Antibody variants against a cubilin CUB domain

The target is a CUB domain of human cubilin: CGGTLYGDRGSFTSPGYPGTYPNNTYCEWVLVAPAGRLVTINFYFISIDDPGDCVQNYLTLYDGPNASSPSSGPYCGGDTSIAPFVASSNQVFIKFHADYARRPSAFRLTWDS

The starting antibody Fv, with each chain numbered sequentially, is: VH: QVQLQESGPGLVKPSETLSLTCTVSGFTESKYSDHWVRQAPGKGLEWLGVIYYNGTTYYNTPFTSRLTISVDTSKNQFSLKLSSVTAADTAVYYCARISRGYKQHWGQGTLVTVSS VL: EIVLTQSPDFQSVTPKEKVTITCRASQSVLFLLHWYQQKPDQSPKLLIKHAEDLESGIPSRFSGSGSGTDFTLTINSLEAEDAATYYCQQSLILPPTFGQGTKLEIK

The two are predicted to dock like this:
């Protein structure tokens, strides 16, 4: 799982989609839109089972190409309180961390620029 | 303590615009979504739409042409406008705010009657 | 749009008995299903979030279970104050949708 995704738009999902992602799943994506474009990430849905503080299972977005970039998150659960993420550049780094899913869990994100 | 309070006219004439405001107090989180839900007399709950803290909106399909949800952050308020109302829009209107961990705060609701 | 169907629509119940209300979704909502209680002239009150997580301040006689398409709200040892209408609601996909409601009355 993970890798670099190129294009002015697209989507990606949790591993095992539409099923639950495996235990001990750790994925990293870099979204690269055309230069001069700004990436917007939409949460089509996010359903990440976690016992509490988004410590065991979570998704983190970074406004830039790597984990040194400004972060947004961690996100877990799947509540409608998460607004679309608007990056300040053409690159977004995405980290998914999942130790264990007790309940059926998955996510689907879309992006455009 | 967090409180939400709906305000606005209780009576609106057919074809006019229903306008409500929700005033939020005691809320300290930076990320949330603001919702309008209505309930016709004797009926179930109907979700109308949402506005997020960043200004993004989504409206339930039947209302996309008539509904506007907006915010006034200087007054800690968010508002609903529903144009071209009919008797079918008679309902109790609720505002609600949802934040991290699916925490919820609801207003007490306000009845709006559409009648000539 | 995801349709939620509750069962039963109405139930007359005796205090101290166990009550079970079901909610079936037209497609999987994973665990993003919530239960509300609404008494006359009041706003809905969240009881259970994320299928089974009891909201703060809600009595432990309330519990939830299920995932995917089939969910259950259980009231162990019903009390008179539990007479109300109960709704399930999904938050997986916009628009969020509610079940049609289940009205519980005492006796």
């Amino acid at each position: 799982c993970g890798g670099t995704l190129y294009g002015d738009r697209g989507s990606f999902t949790s591993p095992g989609y539409p099923g639950t992602y495996p235990n001990n799943t750790y994925c990293e994506w870099v979204l690269v839109a055309p230069a001069g474009r700004l990436v917007t990430i939409n949460f089509y849905f996010i359903s990440i089972d976690d016992p509490g503080d988004c410590v065991q299972n979570y998704l983190t977005l970074y406004d830039g190409p790597n984990a040194s970039s400004p972060s947004s998150g961690p996100y877990c659960g799947g509540d409608t309180s998460i607004a679309p993420f608007v990056a300040s550049s053409n690159q977004v780094f995405i980290k998914f961390h999942a130790d264990y899913a007790r309940r059926p869990s998955a996510f689907r994100l879309t992006w455009d620029s | 303590q967090v409180q939400l309070q709906e305000s606005g006219p209780g009576l609106v004439k057919p074809s006019e615009t229903l306008s409500l405001t929700c005033t939020v107090s005691g809320f300290t989180e930076s990320k949330y979504s603001d919702h309008w839900v209505r309930q016709a007399p004797g009926k179930g709950l109907e979700w109308l739409g949402v506005i997020y803290y960043n200004g993004t909106t989504y409206y339930n399909t039947p209302f996309t042409s008539r509904l506007t949800i907006s915010v006034d952050t200087s007054k800690n308020q968010f508002s609903l406008k529903l144009s071209s109302v009919t008797a079918a829009d008679t309902a109790v209107y609720y505002c609600a705010r949802i934040s991290r961990g699916y925490k919820q705060h609801w207003g007490q609701g306000t009845l709006v009657t559409v009648s000539s | 749009e995801i349709v939620l169907t509750q069962s039963p629509d109405f139930q007359s119940v005796t205090p101290k008995e166990k009550v079970t209300i079901t909610c079936r979704a037209s497609q999987s909502v994973l665990f993003l299903l919530h239960w509300y209680q609404q008494k006359p002239d009041q706003s809905p009150k969240l009881l259970i979030k994320h299928a089974e997580d009891l909201e703060s301040g809600i009595p432990s006689r309330f519990s939830g279970s299920g995932s995917g398409t089939d969910f259950t709200l259980t009231i162990n040892s019903l009390e008179a104050e539990d007479a109300a209408t109960y709704y399930c609601q999904q938050s997986l996909i916009l628009p969020p949708t509610f079940g049609q409601g289940t009205k519980l009355e005492i006796k």

All structures and binding effects described here are inferred by computation rather than observed.

Trial 1. Categorise the predicted effect of VH R100L with VL F31M on the starting design: is it affinity-enhancing, affinity-reducing or affinity-neutral?

Prediction: Affinity-reducing. VH R100 hydrogen-bonds to the backbone of target P74, whereas leucine only grazes target D79 and S81. In CDR-L1, the ring of VL F31 lies against target S47, I48, D49 and R103, and methionine keeps only D49 and R103. Either the lost bond or the reduced packing could be responsible. The starting design remains the parent, meaning the best design so far.

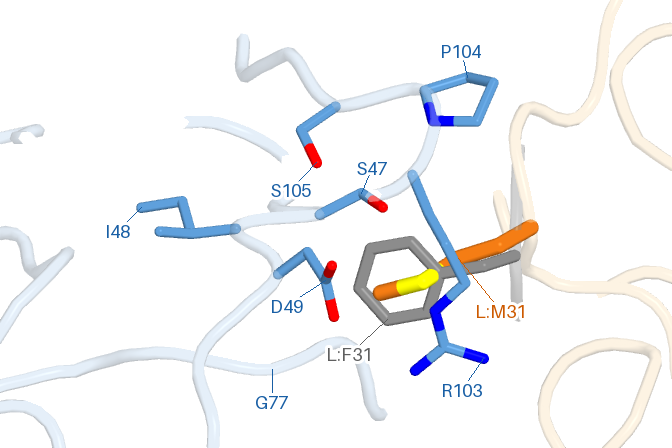
VL F31M beside target S47, I48, D49 and R103, with the old side chain gray, the new one orange and target residues blue. In every panel, a dashed line is a polar contact in that particular model; only those that persist from model to model count as bonds in the text.

Trial 2. What do VL L30F and VL S91A together do to modelled binding?

Prediction: They enhance it. In CDR-L1, phenylalanine keeps leucine's contacts with target S47, P104 and S105 and extends to F45 and A106. In CDR-L3, VL S91 scarcely reaches target G78 and T80, while alanine rests against D79 and forms a backbone-to-backbone hydrogen bond with T80. Removing the hydroxyl may let the loop settle closer, although this trial cannot divide the credit. Both mutations are carried forward.

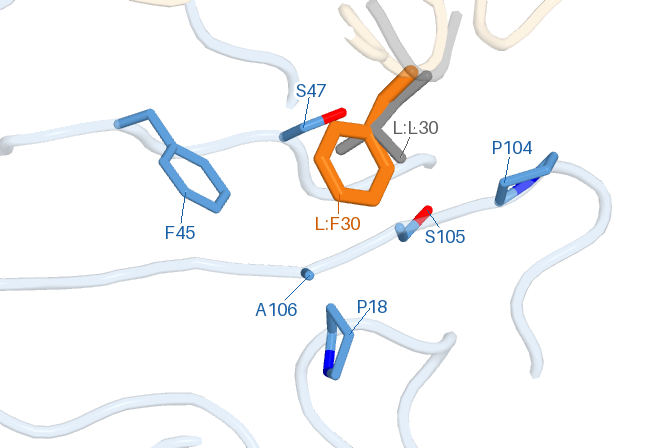
VL L30F with target F45, S47, P104, S105 and A106.

Trial 3. Is the variant with VH T56I and VH Y102R expected to bind less well than the parent?

Prediction: No, it binds far better. In CDR-H3, VH Y102 simply leans on target D79. Arginine forms a salt bridge with that aspartate, lies along target G77, G78 and D79, and hydrogen-bonds to the backbone of C76 and G78. An acidic loop with exposed carbonyls plausibly suits such a hydrogen-bond donor. In CDR-H2, VH position 56 touches target P84 before and after, but isoleucine offers the proline ring a more hydrophobic partner. Either mutation may contribute, and both join the parent.

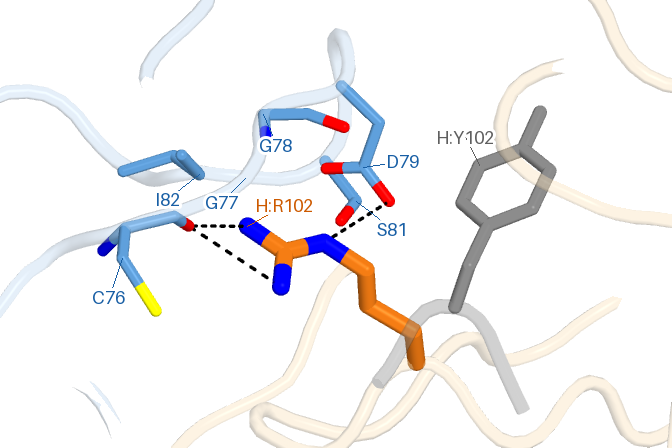
VH Y102R with target C76, G77, G78 and D79.

Trial 4. Is VL P96W computed to enhance affinity, reduce it or leave it alone?

Prediction: It reduces affinity greatly. VL P96 in CDR-L3 only brushes target T80, and tryptophan gains a hydrogen bond there. However, VH N54 loses its bond to the backbone of target P84, and VH R102 loses its bond to target C76. The bulky indole, or the loss of proline's rigidity, may shift the neighbouring loops. The parent keeps proline.

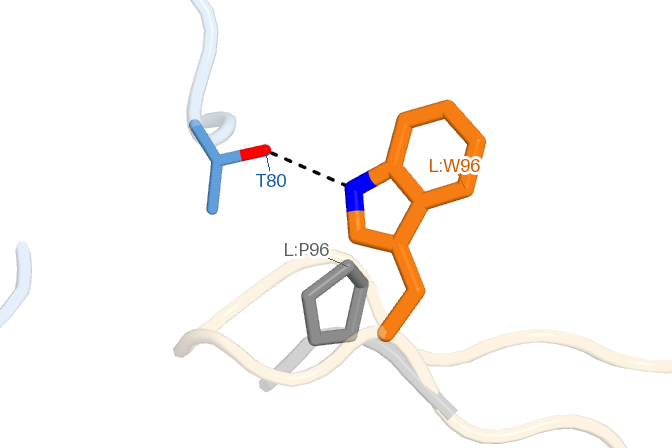
VL P96W with target T80.

Trial 5. How do VH Y52M and VL I93D affect predicted binding?

Prediction: They impair it severely. In the parent, VH Y52 in CDR-H2 hydrogen-bonds to the backbone of target T80 and covers S81 through P84, while VL I93 in CDR-L3 sits against target F45. The variant cannot be placed reliably on the target, so its contacts are unknown. Methionine lacks tyrosine's ring and hydroxyl, and aspartate is a poor partner for a phenyl ring, so either mutation could be costly. Neither is kept.

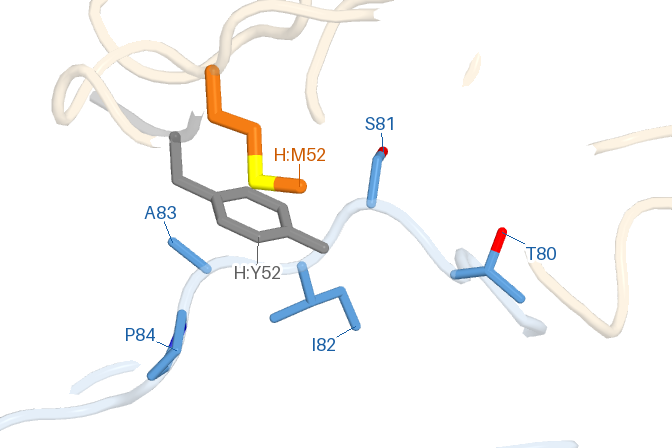
VH Y52M with target T80, S81, I82, A83 and P84.

Trial 6. Does the VL A91G variant bind less well than the parent in the model?

Prediction: No, about as well. Glycine gives up alanine's contact with target D79, and VH R102 loses its packing along target G77 to D79, but the backbone hydrogen bond from VL position 91 to target T80 survives. This suggests that the main chain matters more here than the methyl group. With nothing gained, alanine stays.

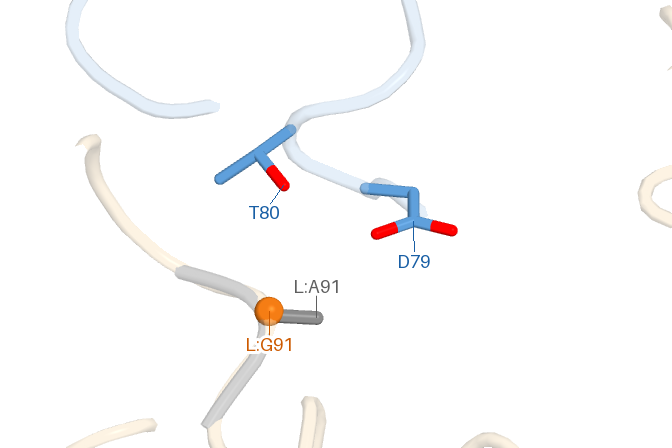
VL A91G with target D79 and T80.

Trial 7. Which predicted category fits VH R102S with VL F30L: affinity-enhancing, affinity-reducing or affinity-neutral?

Prediction: Roughly affinity-neutral. Serine replaces arginine's salt bridge and backbone bonds with a hydrogen bond to target D79, and leucine withdraws from target F45 and A106. Elsewhere, VH K31 gains a hydrogen bond to target S72 and VH S33 to the backbone of target S81, which may compensate. The salt bridge therefore appears dispensable when a small donor still engages target D79. The parent is unchanged.

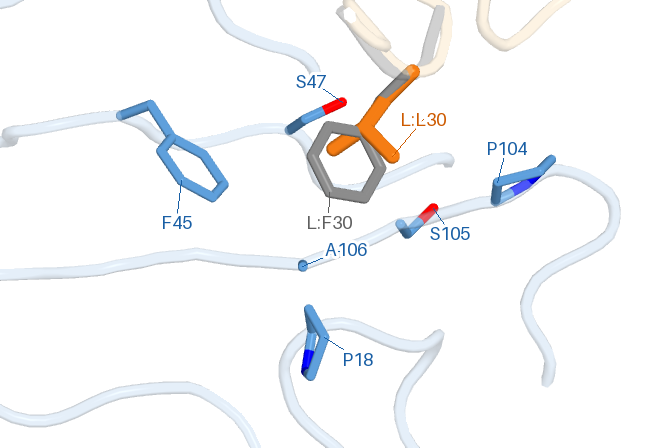
VL F30L with target F45, S47, P104, S105 and A106.

Trial 8. What happens to computed binding with VL F31Q and VL E52Q?

Prediction: It is impaired. VL Q31 hydrogen-bonds to target S47 and the backbone of P104, but of the ring's broad packing it retains only the contact with target R103. In CDR-L2, VL Q52 still touches target R103 but cannot make glutamate's salt bridges to target R102 and R103. A new bridge from VL D53 to target R103 apparently does not make up for the lost ring, the lost charge or both. The mutations are dropped.

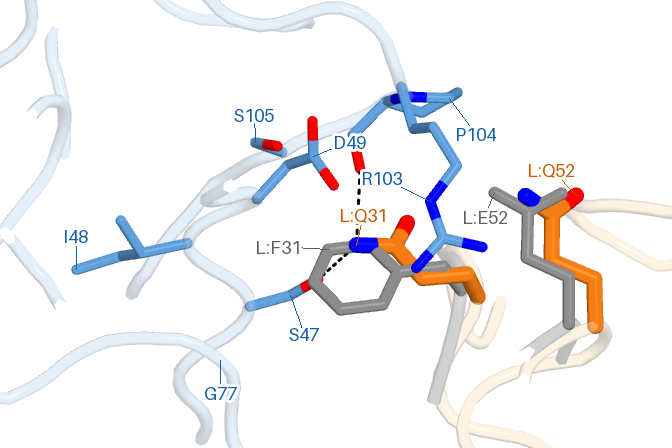
VL F31Q and VL E52Q with target S47, I48, D49, R103 and P104.

Trial 9. Is the variant with VH T28S and VH R102D modelled to bind less well than the parent?

Prediction: Yes, less well. VH position 28 in CDR-H1 makes no lasting contact with either side chain, so VH R102D is the likelier cause, though it is not tested alone. Aspartate finds hydrogen bonds to target T80, but it abandons arginine's contacts and brings a negative charge close to target D79, which probably repels it. VH Y52 also loses its bond to the backbone of target T80. The parent stands.

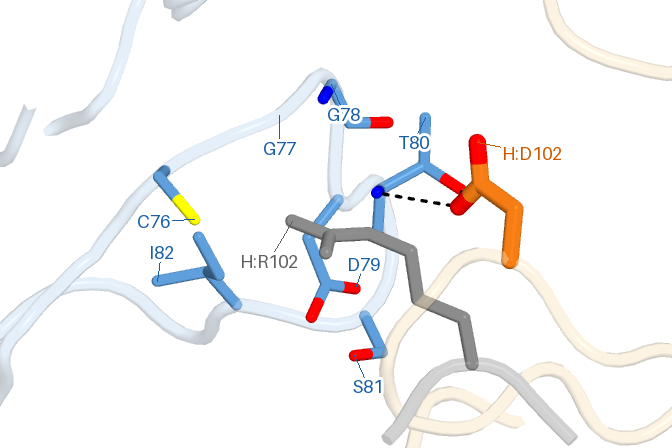
VH R102D with target C76, G78, D79 and T80.

Trial 10. Would VH I56T with VH R102N be predicted as affinity-enhancing, affinity-reducing or affinity-neutral?

Prediction: Strongly affinity-reducing. Threonine still meets target P84, but asparagine only skims target D79 and T80, leaving arginine's bonds unreplaced. VH Y52 also loses its hold on target T80 and P84. Since serine is tolerated at VH position 102 in trial 7, lost charge alone is an unlikely explanation. Poor engagement of target D79, a less hydrophobic VH position 56 or both may be responsible. Neither mutation is retained.

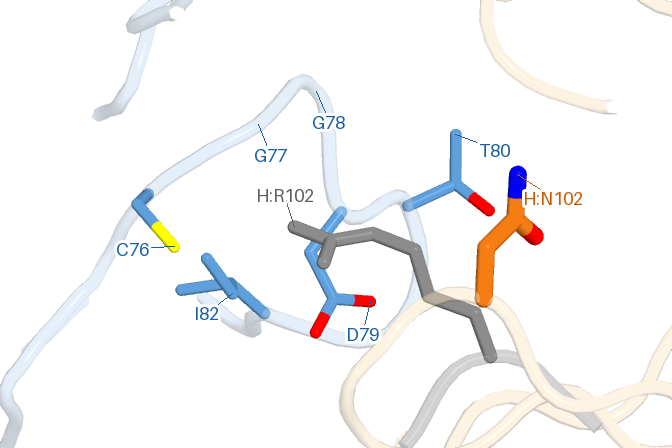
VH R102N with target C76, G78, D79 and T80.

Trial 11. What does VL F30L on its own do to predicted binding?

Prediction: It leaves binding essentially unchanged. Leucine keeps target S47 and P104 while releasing F45, S105 and A106, and VH R100 picks up contacts with target G73. The ring's extra reach thus seems to add little in this parent. That hints that VL S91A matters more in trial 2, although the surrounding sequence differs. Phenylalanine stays.

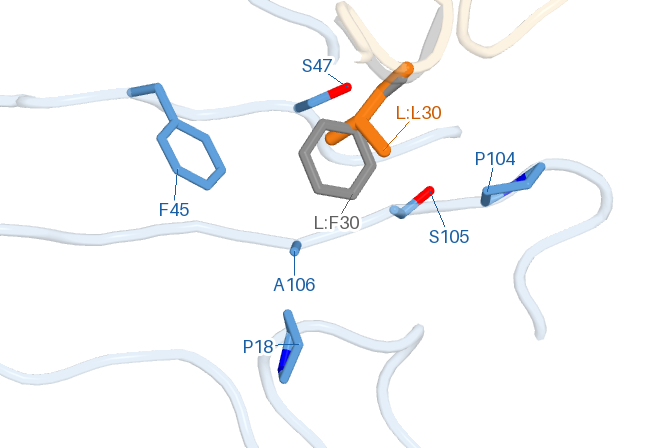
VL F30L with target P18, F45, S47, P104, S105 and A106.

Trial 12. Is the VH K31H variant expected to bind less well than the parent?

Prediction: No, about equally well. This CDR-H1 lysine only just reaches target S72, and histidine makes no consistent contact, so there is probably little to lose at this edge of the interface. VH Y58 gains contacts with target N42 and P84 without a clear benefit. The parent keeps lysine.

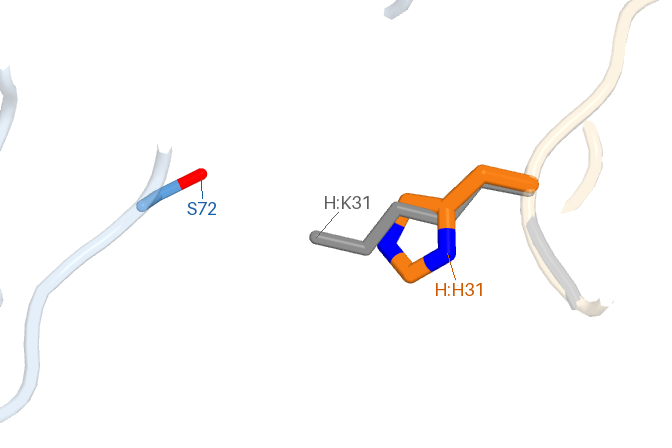
VH K31H with target S72.

Trial 13. Categorise VL E52W with VL A91R: is the modelled effect affinity-enhancing, affinity-reducing or affinity-neutral?

Prediction: Affinity-reducing, by a wide margin. Tryptophan rests on target R103 but forfeits the salt bridges to target R102 and R103. VL R91 keeps the backbone bond to target T80 and adds another hydrogen bond there, along with a salt bridge to target D79. Meanwhile VH R102 loses its own bridge to that aspartate, so the two binder arginines may compete for one partner. The cost cannot be assigned to either mutation alone, and both are set aside.

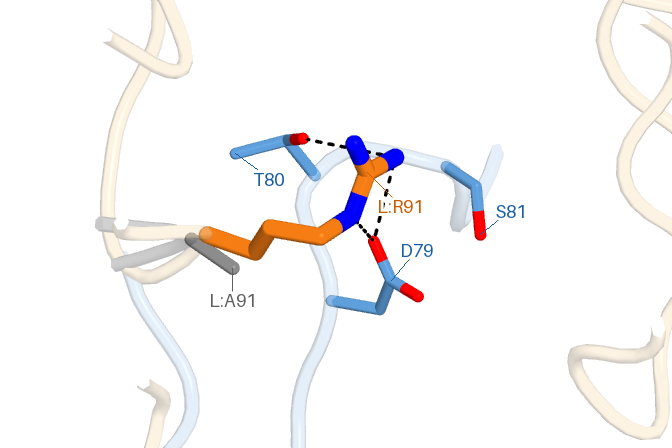
VL A91R with target D79, T80 and S81.

Trial 14. How does VL E52D affect computed binding?

Prediction: Binding stays about the same. The shorter aspartate no longer lies against target R103, yet it preserves the salt bridges to target R102 and R103. Glutamine and tryptophan do the reverse, and both appear in variants predicted to be weaker. Although each of those carries a second mutation, the pattern suggests that charge matters more than packing here. Glutamate is retained.

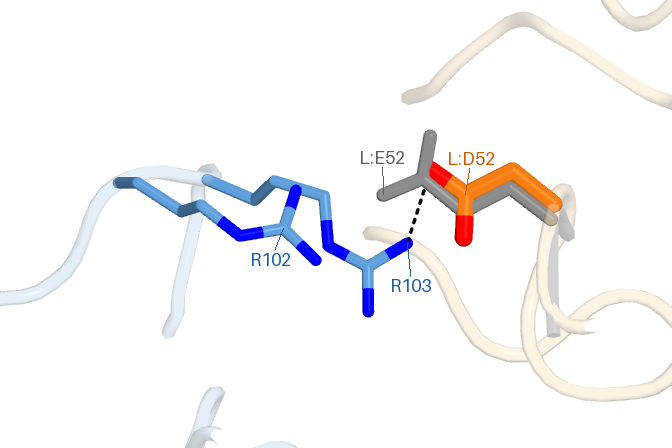
VL E52D with target R102 and R103.

Trial 15. Is the VH Y58R variant predicted to bind less well than the parent?

Prediction: No, it binds slightly better. In the parent, this CDR-H2 tyrosine has no stable contact, whereas arginine hydrogen-bonds to target N42. A long, flexible donor may reach that amide more easily. Tyrosine also bonds to target N42 in several variants that do not improve, so the contact is at most a partial explanation. The mutation is carried forward.

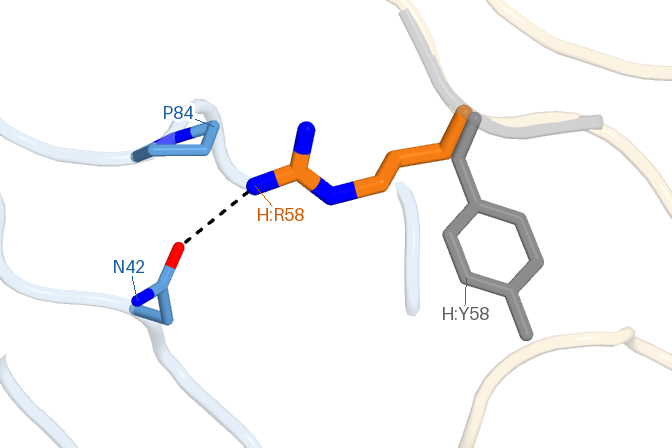
VH Y58R with target N42 and P84.

The best design overall combines VH T56I, Y58R and Y102R with VL L30F and S91A. It has a confidently modelled interface and is predicted to bind far better than the starting design.

Its sequence is: VH: QVQLQESGPGLVKPSETLSLTCTVSGFTESKYSDHWVRQAPGKGLEWLGVIYYNGITRYNTPFTSRLTISVDTSKNQFSLKLSSVTAADTAVYYCARISRGRKQHWGQGTLVTVSS VL: EIVLTQSPDFQSVTPKEKVTITCRASQSVFFLLHWYQQKPDQSPKLLIKHAEDLESGIPSRFSGSGSGTDFTLTINSLEAEDAATYYCQQALILPPTFGQGTKLEIK

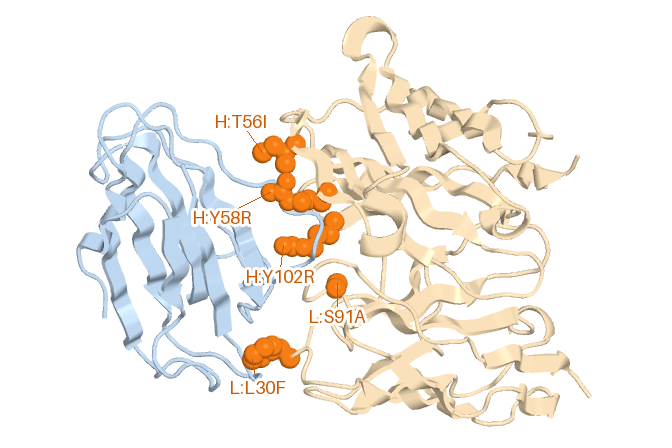
The whole final complex, with the target pale blue, the binder pale orange and side chains that differ from the start as orange spheres.

The predictions favour a binder that engages the target loop from C76 to P84 with both chains. At VH position 102 they favour a side chain that bonds to target D79, such as arginine, with serine apparently tolerated. VL position 91 does best as alanine or glycine, with its backbone bonded to target T80. Further along the loop, the better designs have aromatic VH Y52 across target S81 to P84 and hydrophobic VH I56 against the proline, while VH R58 adds a small gain near target N42.

Beside that loop, the predictions favour aromatic VL F31 over target S47 to D49, an acid at VL position 52 facing target R102 and R103, and hydrophobic VL I93 against target F45, though these preferences rest largely on paired mutations. VL position 30 accepts leucine or phenylalanine, and VH position 31 lysine or histidine. The predictions argue against tryptophan at VL position 96 and, less directly, against acids next to target D79 or F45, a second arginine competing for target D79, and removal of the rings of VH Y52 and VL F31 or the charge at VL position 52.